The binder covers a face of a Persicobacter GNAT family acetyltransferase made up of helices and the loops next to them, with hydrophobic and charged side chains mixed across it. The binder itself is a 94-residue miniprotein that lays a beta sheet against this surface. All structures and effects here come from computation, not experiment.

Target: MSWDFALKHYQELSKEELFDLAKLRIDVFIVEQHCPYPDLEELDQNCHHFLGKNKDQLGLYARLIATENPAIKKLGRIIVSPEFRPQKVGKLLMTEALQATKSAFPETEQIVISAQQAIVSFYQSVGFIPEGDIYLEDRIPHIKMVYSY

Starting binder: NEERQELLKSVAWEAEDEDGNEVFVFLVLAVVEDGDDRYYTLYLVILSDNLFLLEIRRIDDRDEMLEVLEEYADDLEEHDPEGFELMMNAVRFQ

A model of the two together, with the target as the first chain:
Amino acid sequence: MSWDFALKHYQELSKEELFDLAKLRIDVFIVEQHCPYPDLEELDQNCHHFLGKNKDQLGLYARLIATENPAIKKLGRIIVSPEFRPQKVGKLLMTEALQATKSAFPETEQIVISAQQAIVSFYQSVGFIPEGDIYLEDRIPHIKMVYSY
Amino acid sequence: NEERQELLKSVAWEAEDEDGNEVFVFLVLAVVEDGDDRYYTLYLVILSDNLFLLEIRRIDDRDEMLEVLEEYADDLEEHDPEGFELMMNAVRFQ
């Protein structure tokens, strides 16, 4: 399976890429997760988007957001397209996103996620460590998890 | 909540609103399982071309689904005729 990866600021996205990532986020977050609110927001215009394509088809996605501390970045909206889920490429997505982030932003020391509690063990297998207390986000239990380079 | 949804088909295209502004339109057909009940639902989502949400509708009524699909029939046929056929058949014969 051959994947092409890119980390692009919103301003670097082609119209086709913008359309494709919007479709992927709608298909997953609105439908599968019953999100009653818009998944897409103004922040998406001021962040980086990590794209994984298989034969020009977008199948892996994450959003990278800067924080006030340049050593810390946030990763969210982590998606494996339903078509590619049987291939168990979730670890590939995370590994490549972490590597692309470090390459693009060498000052980065930590990546932070807000992980659904039900899938904490997956992020632990990638090298994330839970920190702090469980909290609710849209009535679903979450916990902060941190990856250190 | 024990309701579960599974994506059956999603069709999306670029369009213009009434004022000529470019938008992205999404019609998403899902299968809902809620206890012993199993049925289709249709989502209409419209985004501005810079990704602001302009409209989101969940449509559970069969006749309303057909009306929305017919409203967008020309766009569906142009952009994904197989997806259009699948959606129409699923909704008509559920």

Mutations always refer to the binder, and each mutant is built on and compared with the baseline, meaning the best design so far.

Q5K changes a first-strand glutamine that rests against the target's H34. For this mutant, predicted binding is higher, and it becomes the baseline. The lysine hydrogen bonds to the backbone of target I30 and packs against target V31. It probably suits the spot because its long carbon chain can lie on a hydrophobic residue while its amine reaches a carbonyl.

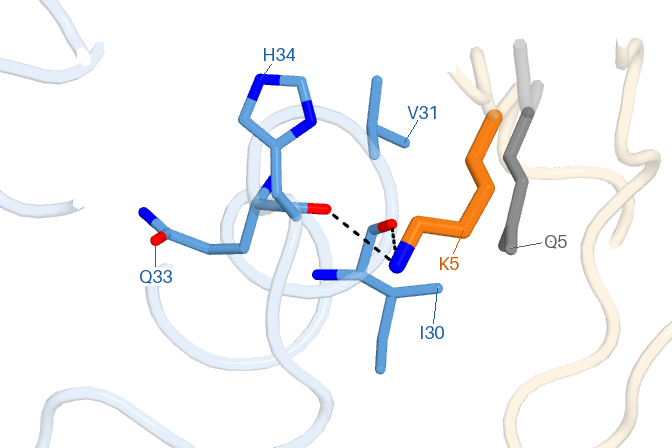
Q5K beside target I30, V31, Q33 and H34, with the old side chain in gray, the new one in orange and target residues in blue. Throughout, dashed lines are the polar contacts of just the one model drawn; some don't hold up in repeat predictions, and the text doesn't count them.

I56Y replaces a fourth-strand isoleucine that only grazes the target's P36. Neither the mutant nor the baseline comes out as the better predicted binder, so isoleucine stays. The tyrosine does hydrogen bond to the P36 backbone and lie against target Y37 and P38, but these extra contacts bring no clear gain.

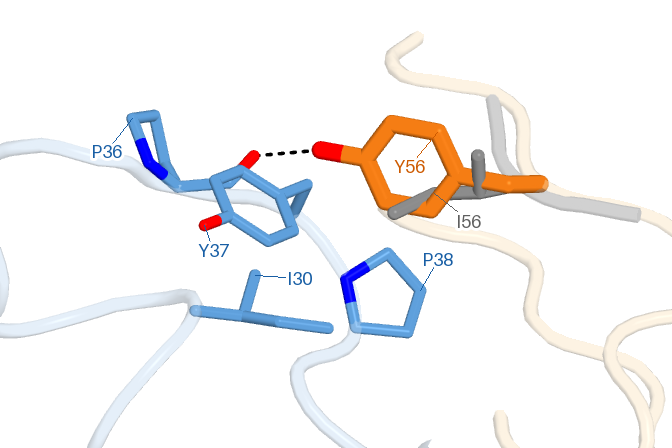
I56Y with target I30, P36, Y37 and P38.

A12S+V45I+L51F alters three hydrophobic contacts: A12 with target F19 and K23, V45 with target I26, and L51 with target L18. Once these go in, the modelled interaction weakens sharply, and the mutant is dropped. It has no reliable pose to inspect. A hydroxyl beside F19 or crowding by the larger side chains could be responsible, but the three cannot be separated.

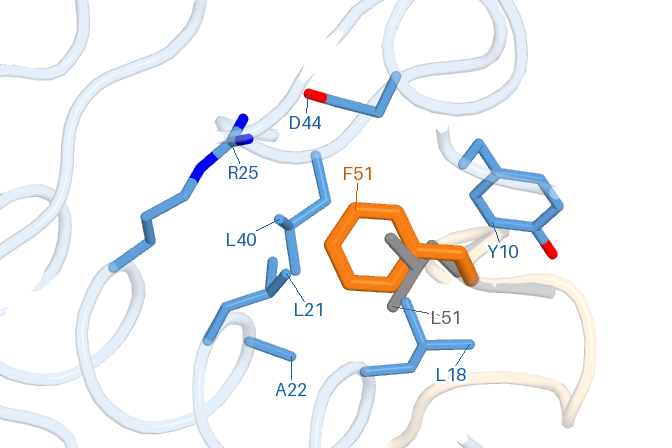
L51F among target residues including L18, L21, A22 and L40.

W13F+N50K changes a first-strand tryptophan that brushes target F19 and a loop asparagine that makes a backbone hydrogen bond with target Q45. Its computed binding is judged better, and both mutations are kept. F13 is as marginal a contact as the tryptophan was, while K50 makes backbone hydrogen bonds with both Y10 and Q45 of the target. Better anchoring of the loop is a plausible reason, though neither mutation is tested alone, and binder L47 loses its packing on target I26.

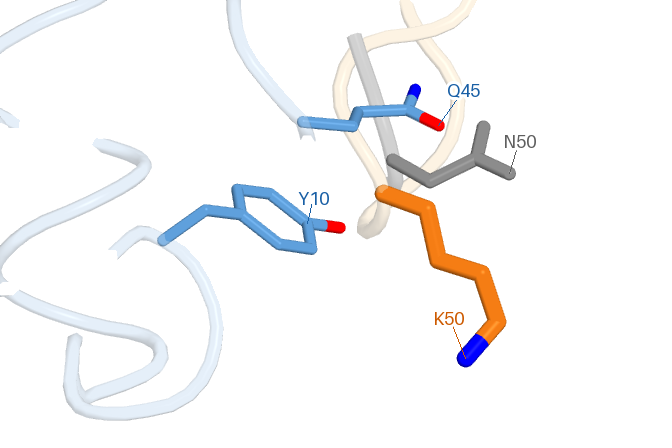
N50K with target Y10 and Q45.

In E14M+I56Y+H79N, the glutamate forms a salt bridge with target K15, the isoleucine now sits against target Y37 and P38, and the helical histidine has no consistent target contact. Predicted binding is higher, so all three join the baseline. M14 packs on target K15 and F19, Y56 packs on target P36 and Y37, and N79 stays out of the interface. Since I56Y alone was neutral on an earlier baseline, it is tempting to credit methionine for covering exposed hydrophobic surface, but the gain belongs to the set.

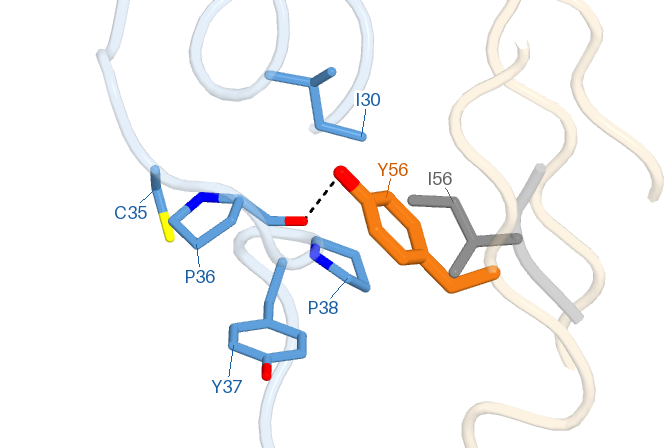
I56Y against target I30, C35, P36, Y37 and P38.

Y43E swaps out a third-strand tyrosine that packs on target I30. Of the two designs, the baseline is by far the better predicted binder and is retained. The mutant cannot be placed on the target with confidence. Glutamate removes a broad ring and puts a charge against a hydrophobic side chain, where it would probably shed water with nothing to pair with.

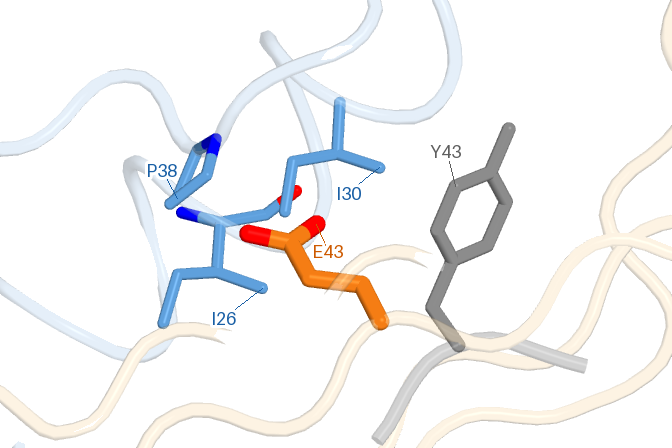
Y43E laid onto the baseline pose, near target I26, I30 and P38.

F26E+F52L changes a second-strand phenylalanine that touches target F19, A22, K23 and I26, along with a loop phenylalanine that skims target Q45. The modelled interaction weakens, and neither mutation is kept. E26 holds on to only K23 and I26 and sits near the like charge of target D27, while L52 packs on target E42. Binder F24 picks up target A22, K23 and I26, but it, M14 and E22 all lose their packing on target K15. This looks like one ring moving to fill the gap left by the other, at the expense of its own site.

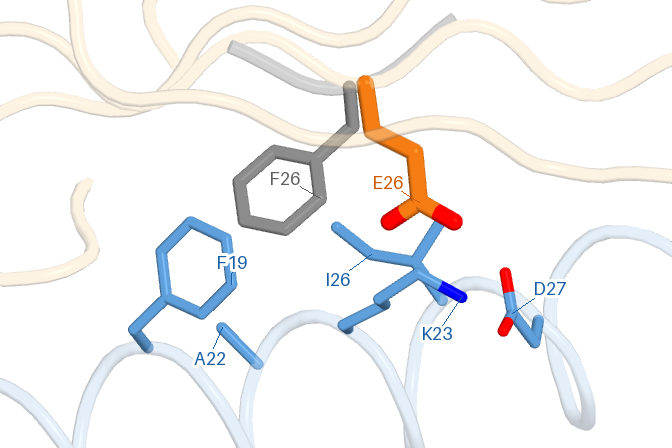
F26E with target F19, A22, K23, I26 and D27.

F24H+Y43W replaces the ring that covers target K15, L18 and F19 and the ring on target I30. Its computed binding is judged far worse, so the baseline stands. W43 still reaches I30, but H24 keeps only F19, and binder M14 and E22 lose their packing at that end of the helix. Histidine may be too small and polar for the patch, although tryptophan's bulk could also contribute.

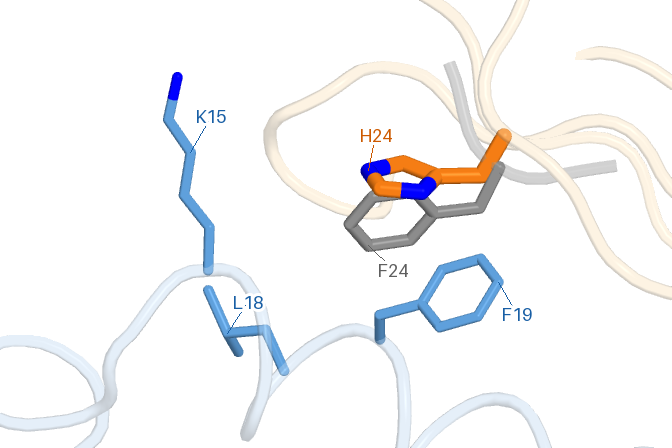
F24H with target K15, L18 and F19.

L53N changes a loop leucine with no consistent target contact in this baseline. Predicted binding is much lower, and leucine stays. The asparagine makes no consistent contact either, yet the whole binder shifts. Binder K5 loses target I30 and V31, and binder S10 loses its hydrogen bond to target D27, while binder A30 and Y43 find new contacts on the target's P36 to D39 stretch. Direct contacts at position 53 do not explain this; perhaps leucine supports the shape of the loop.

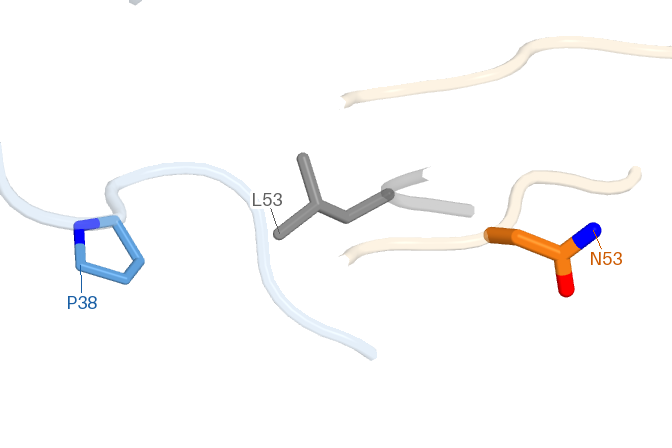
L53N near target P38.

F24H+F26Y+V45S alters both phenylalanines lying along the target helix from K15 to I26, plus the valine on target I26. The baseline is the better predicted binder by a wide margin and remains in place. No dependable pose emerges. All three mutations add polarity to the hydrophobic center of the interface, which is the likely problem, though their individual shares are unknown.

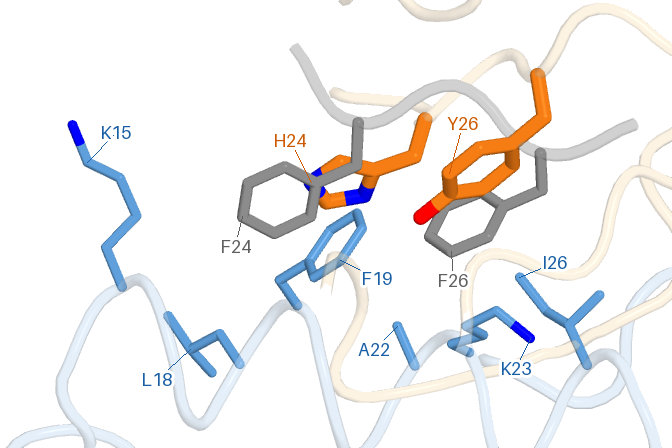
F26Y and F24H laid onto the baseline pose, along target K15, L18, F19, A22, K23 and I26.

V28H+D49W enlarges two residues with only glancing contacts, V28 near target I26 and D27, and D49 near target K15 and L18. With both introduced, the modelled interaction weakens greatly, and they are discarded. H28 packs on target I26, D27 and I30 and hydrogen bonds to D27, and W49 packs on K15 and L18. However, binder K5, M14 and V45 lose their packing on target V31, K15 and I26, respectively. The added bulk seems to displace contacts that were worth more.

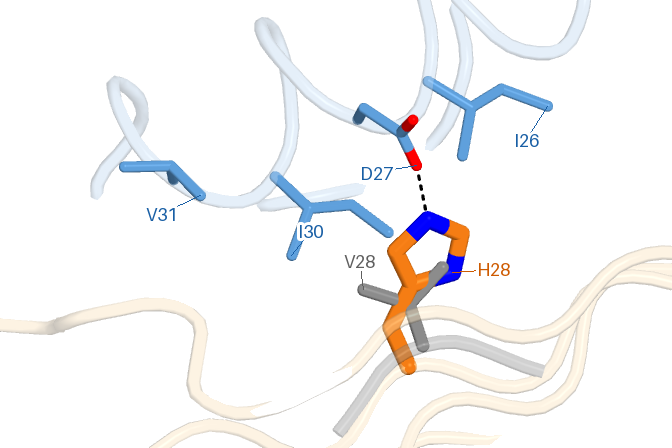
V28H with target I26, D27, I30 and V31.

R62K changes an arginine in the binder's helix that has no regular contact with the target. Its computed binding is judged equivalent, and the baseline keeps arginine. Lysine also stays clear of the target, so a swap that preserves the charge has little to disturb.

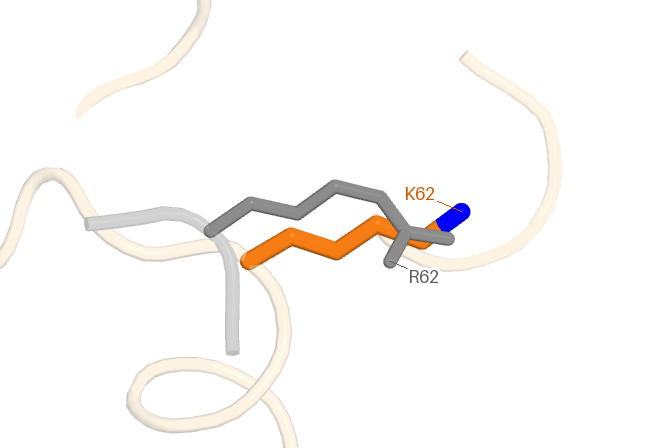
R62K, with no target residue close enough to be drawn.

F24S+K50R+Y56I touches three separate sites: F24 on target K15, L18 and F19, K50 on target Y10 and Q45, and Y56 on target P36 and Y37. Predicted binding is far lower, and none is carried forward. S24 retains only F19, R50 retains only the Q45 hydrogen bond, and I56 packs on target Y37 and P38. Binder E22 also loses its packing on K15. Position 56 made little difference on its own earlier, so the missing ring at 24 and the lost Y10 bond are the likelier causes.

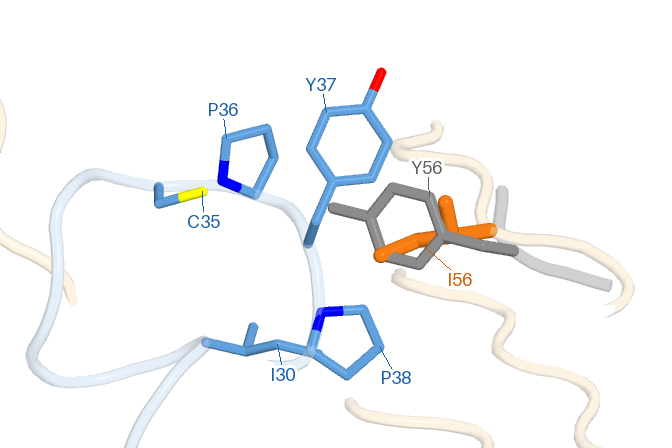
Y56I with target I30, C35, P36, Y37 and P38.

E6D+F26L+L47A shortens three side chains. E6 grazes target V31, F26 spans target F19, A22, K23 and I26, and L47 lightly touches target A22, I26 and L40. The baseline is much the better predicted binder and is kept. The mutant has no trustworthy pose. Trimming both F26 and L47 may leave a hollow over A22 and I26, which would mean that hydrophobic character needs enough volume to go with it.

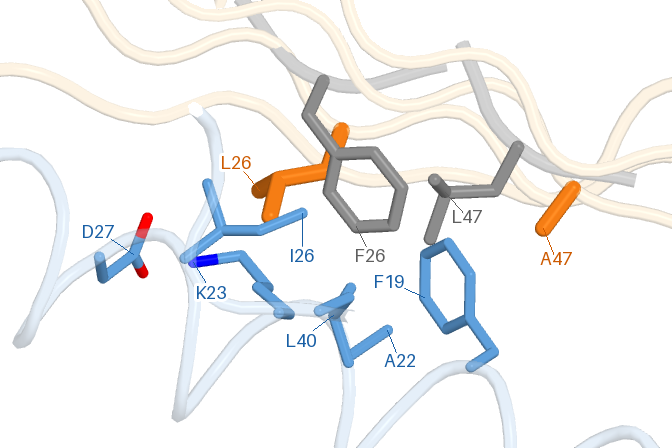
F26L and L47A laid onto the baseline pose, near target F19, A22, K23, I26, D27 and L40.

In E2F+E22R+Y43L, E2 just reaches target R139, E22 forms a salt bridge with target K15, and Y43 rests on target I30. The modelled interaction weakens drastically, so the baseline is unchanged. The binder cannot be positioned with any certainty. Arginine would face K15 with a like charge, and leucine offers I30 less surface than tyrosine does. Either could matter, and E2F cannot be ruled out.

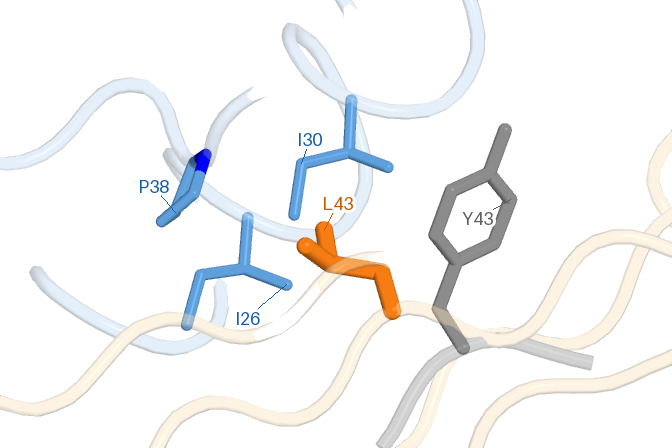
Y43L laid onto the baseline pose, near target I26, I30 and P38.

V31F+T41A+F52N changes two binder strand residues without stable target contacts and the loop phenylalanine that skims target Q45. Its computed binding is judged better, and it becomes the baseline. F31 and A41 remain out of contact, while N52 hydrogen bonds to Q45. An amide is a natural partner for glutamine and may serve better than a loosely placed ring, though the other two mutations could help through the binder's own structure.

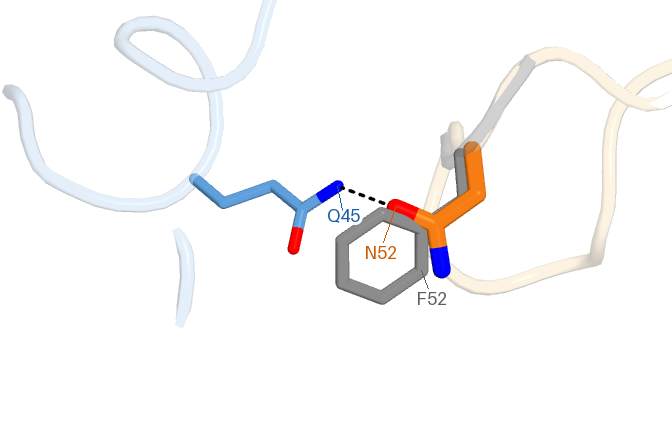
F52N with target Q45.

L47F+K50N replaces the leucine on target L40 and the lysine that makes backbone hydrogen bonds with target Y10 and Q45. Predicted binding is much lower, and both are rejected. F47 reaches target I26 and P38 as well as L40, but binder V45 loses I26, and N50 keeps only the Q45 bond. The larger ring may crowd its neighbor, and the loop may miss its second anchor.

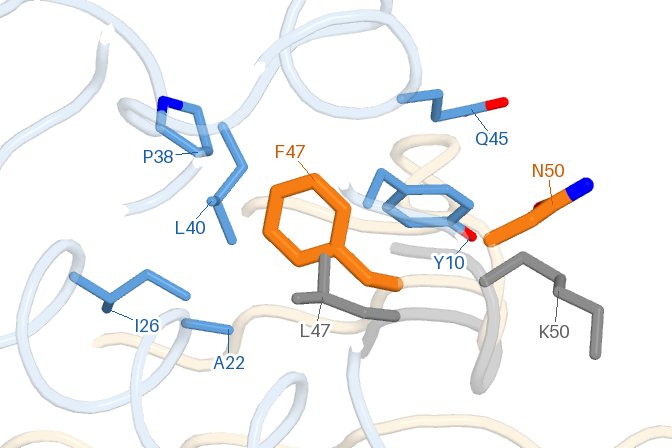
L47F and K50N with target Y10, A22, I26, P38, L40 and Q45.

The best design overall is the starting binder with Q5K+W13F+E14M+V31F+T41A+N50K+F52N+I56Y+H79N. It is predicted to bind far better than the start, with a confidently modelled interface.

Final binder: NEERKELLKSVAFMAEDEDGNEVFVFLVLAFVEDGDDRYYALYLVILSDKLNLLEYRRIDDRDEMLEVLEEYADDLEENDPEGFELMMNAVRFQ

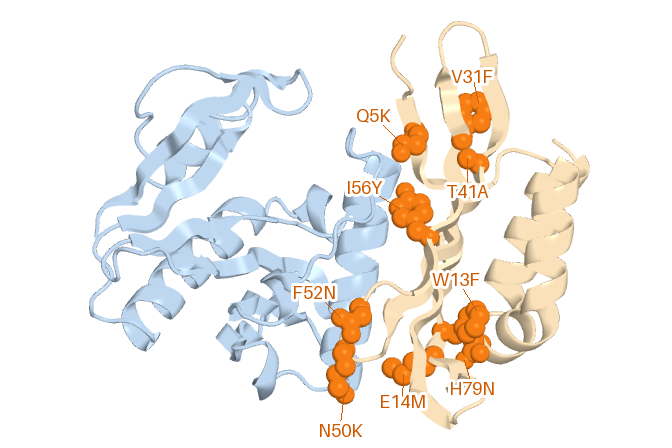
The final complex, with the target in pale blue, the binder in pale orange and side chains that differ from the start as orange spheres.

For this target, the predictions favor a hydrophobic sheet face over L18, F19, A22, I26 and I30. On the binder, that means phenylalanines at 24 and 26 and tyrosine at 43, with modestly sized A12, V45, L47 and L51 around them. Leucine is also preferred to asparagine at 53, and it touches target P38 in the final model. Apart from Y43 and L53, the evidence for these positions comes from combined mutations.

Around that center, the favored binder has K5 reaching the backbone of target I30, S10 bonding to target D27, and K50 and N52 bonding to the target's Y10 and Q45 site. Binder E22 pairs with target K15, and M14 lies across target K15 and F19. Position 56 appears to accept either isoleucine or tyrosine.

The predictions argue against polar or smaller replacements for the central rings, like charges facing target K15 or D27, and extra bulk at binder positions 28, 47 and 49, where the mutants gain new contacts but give up established ones.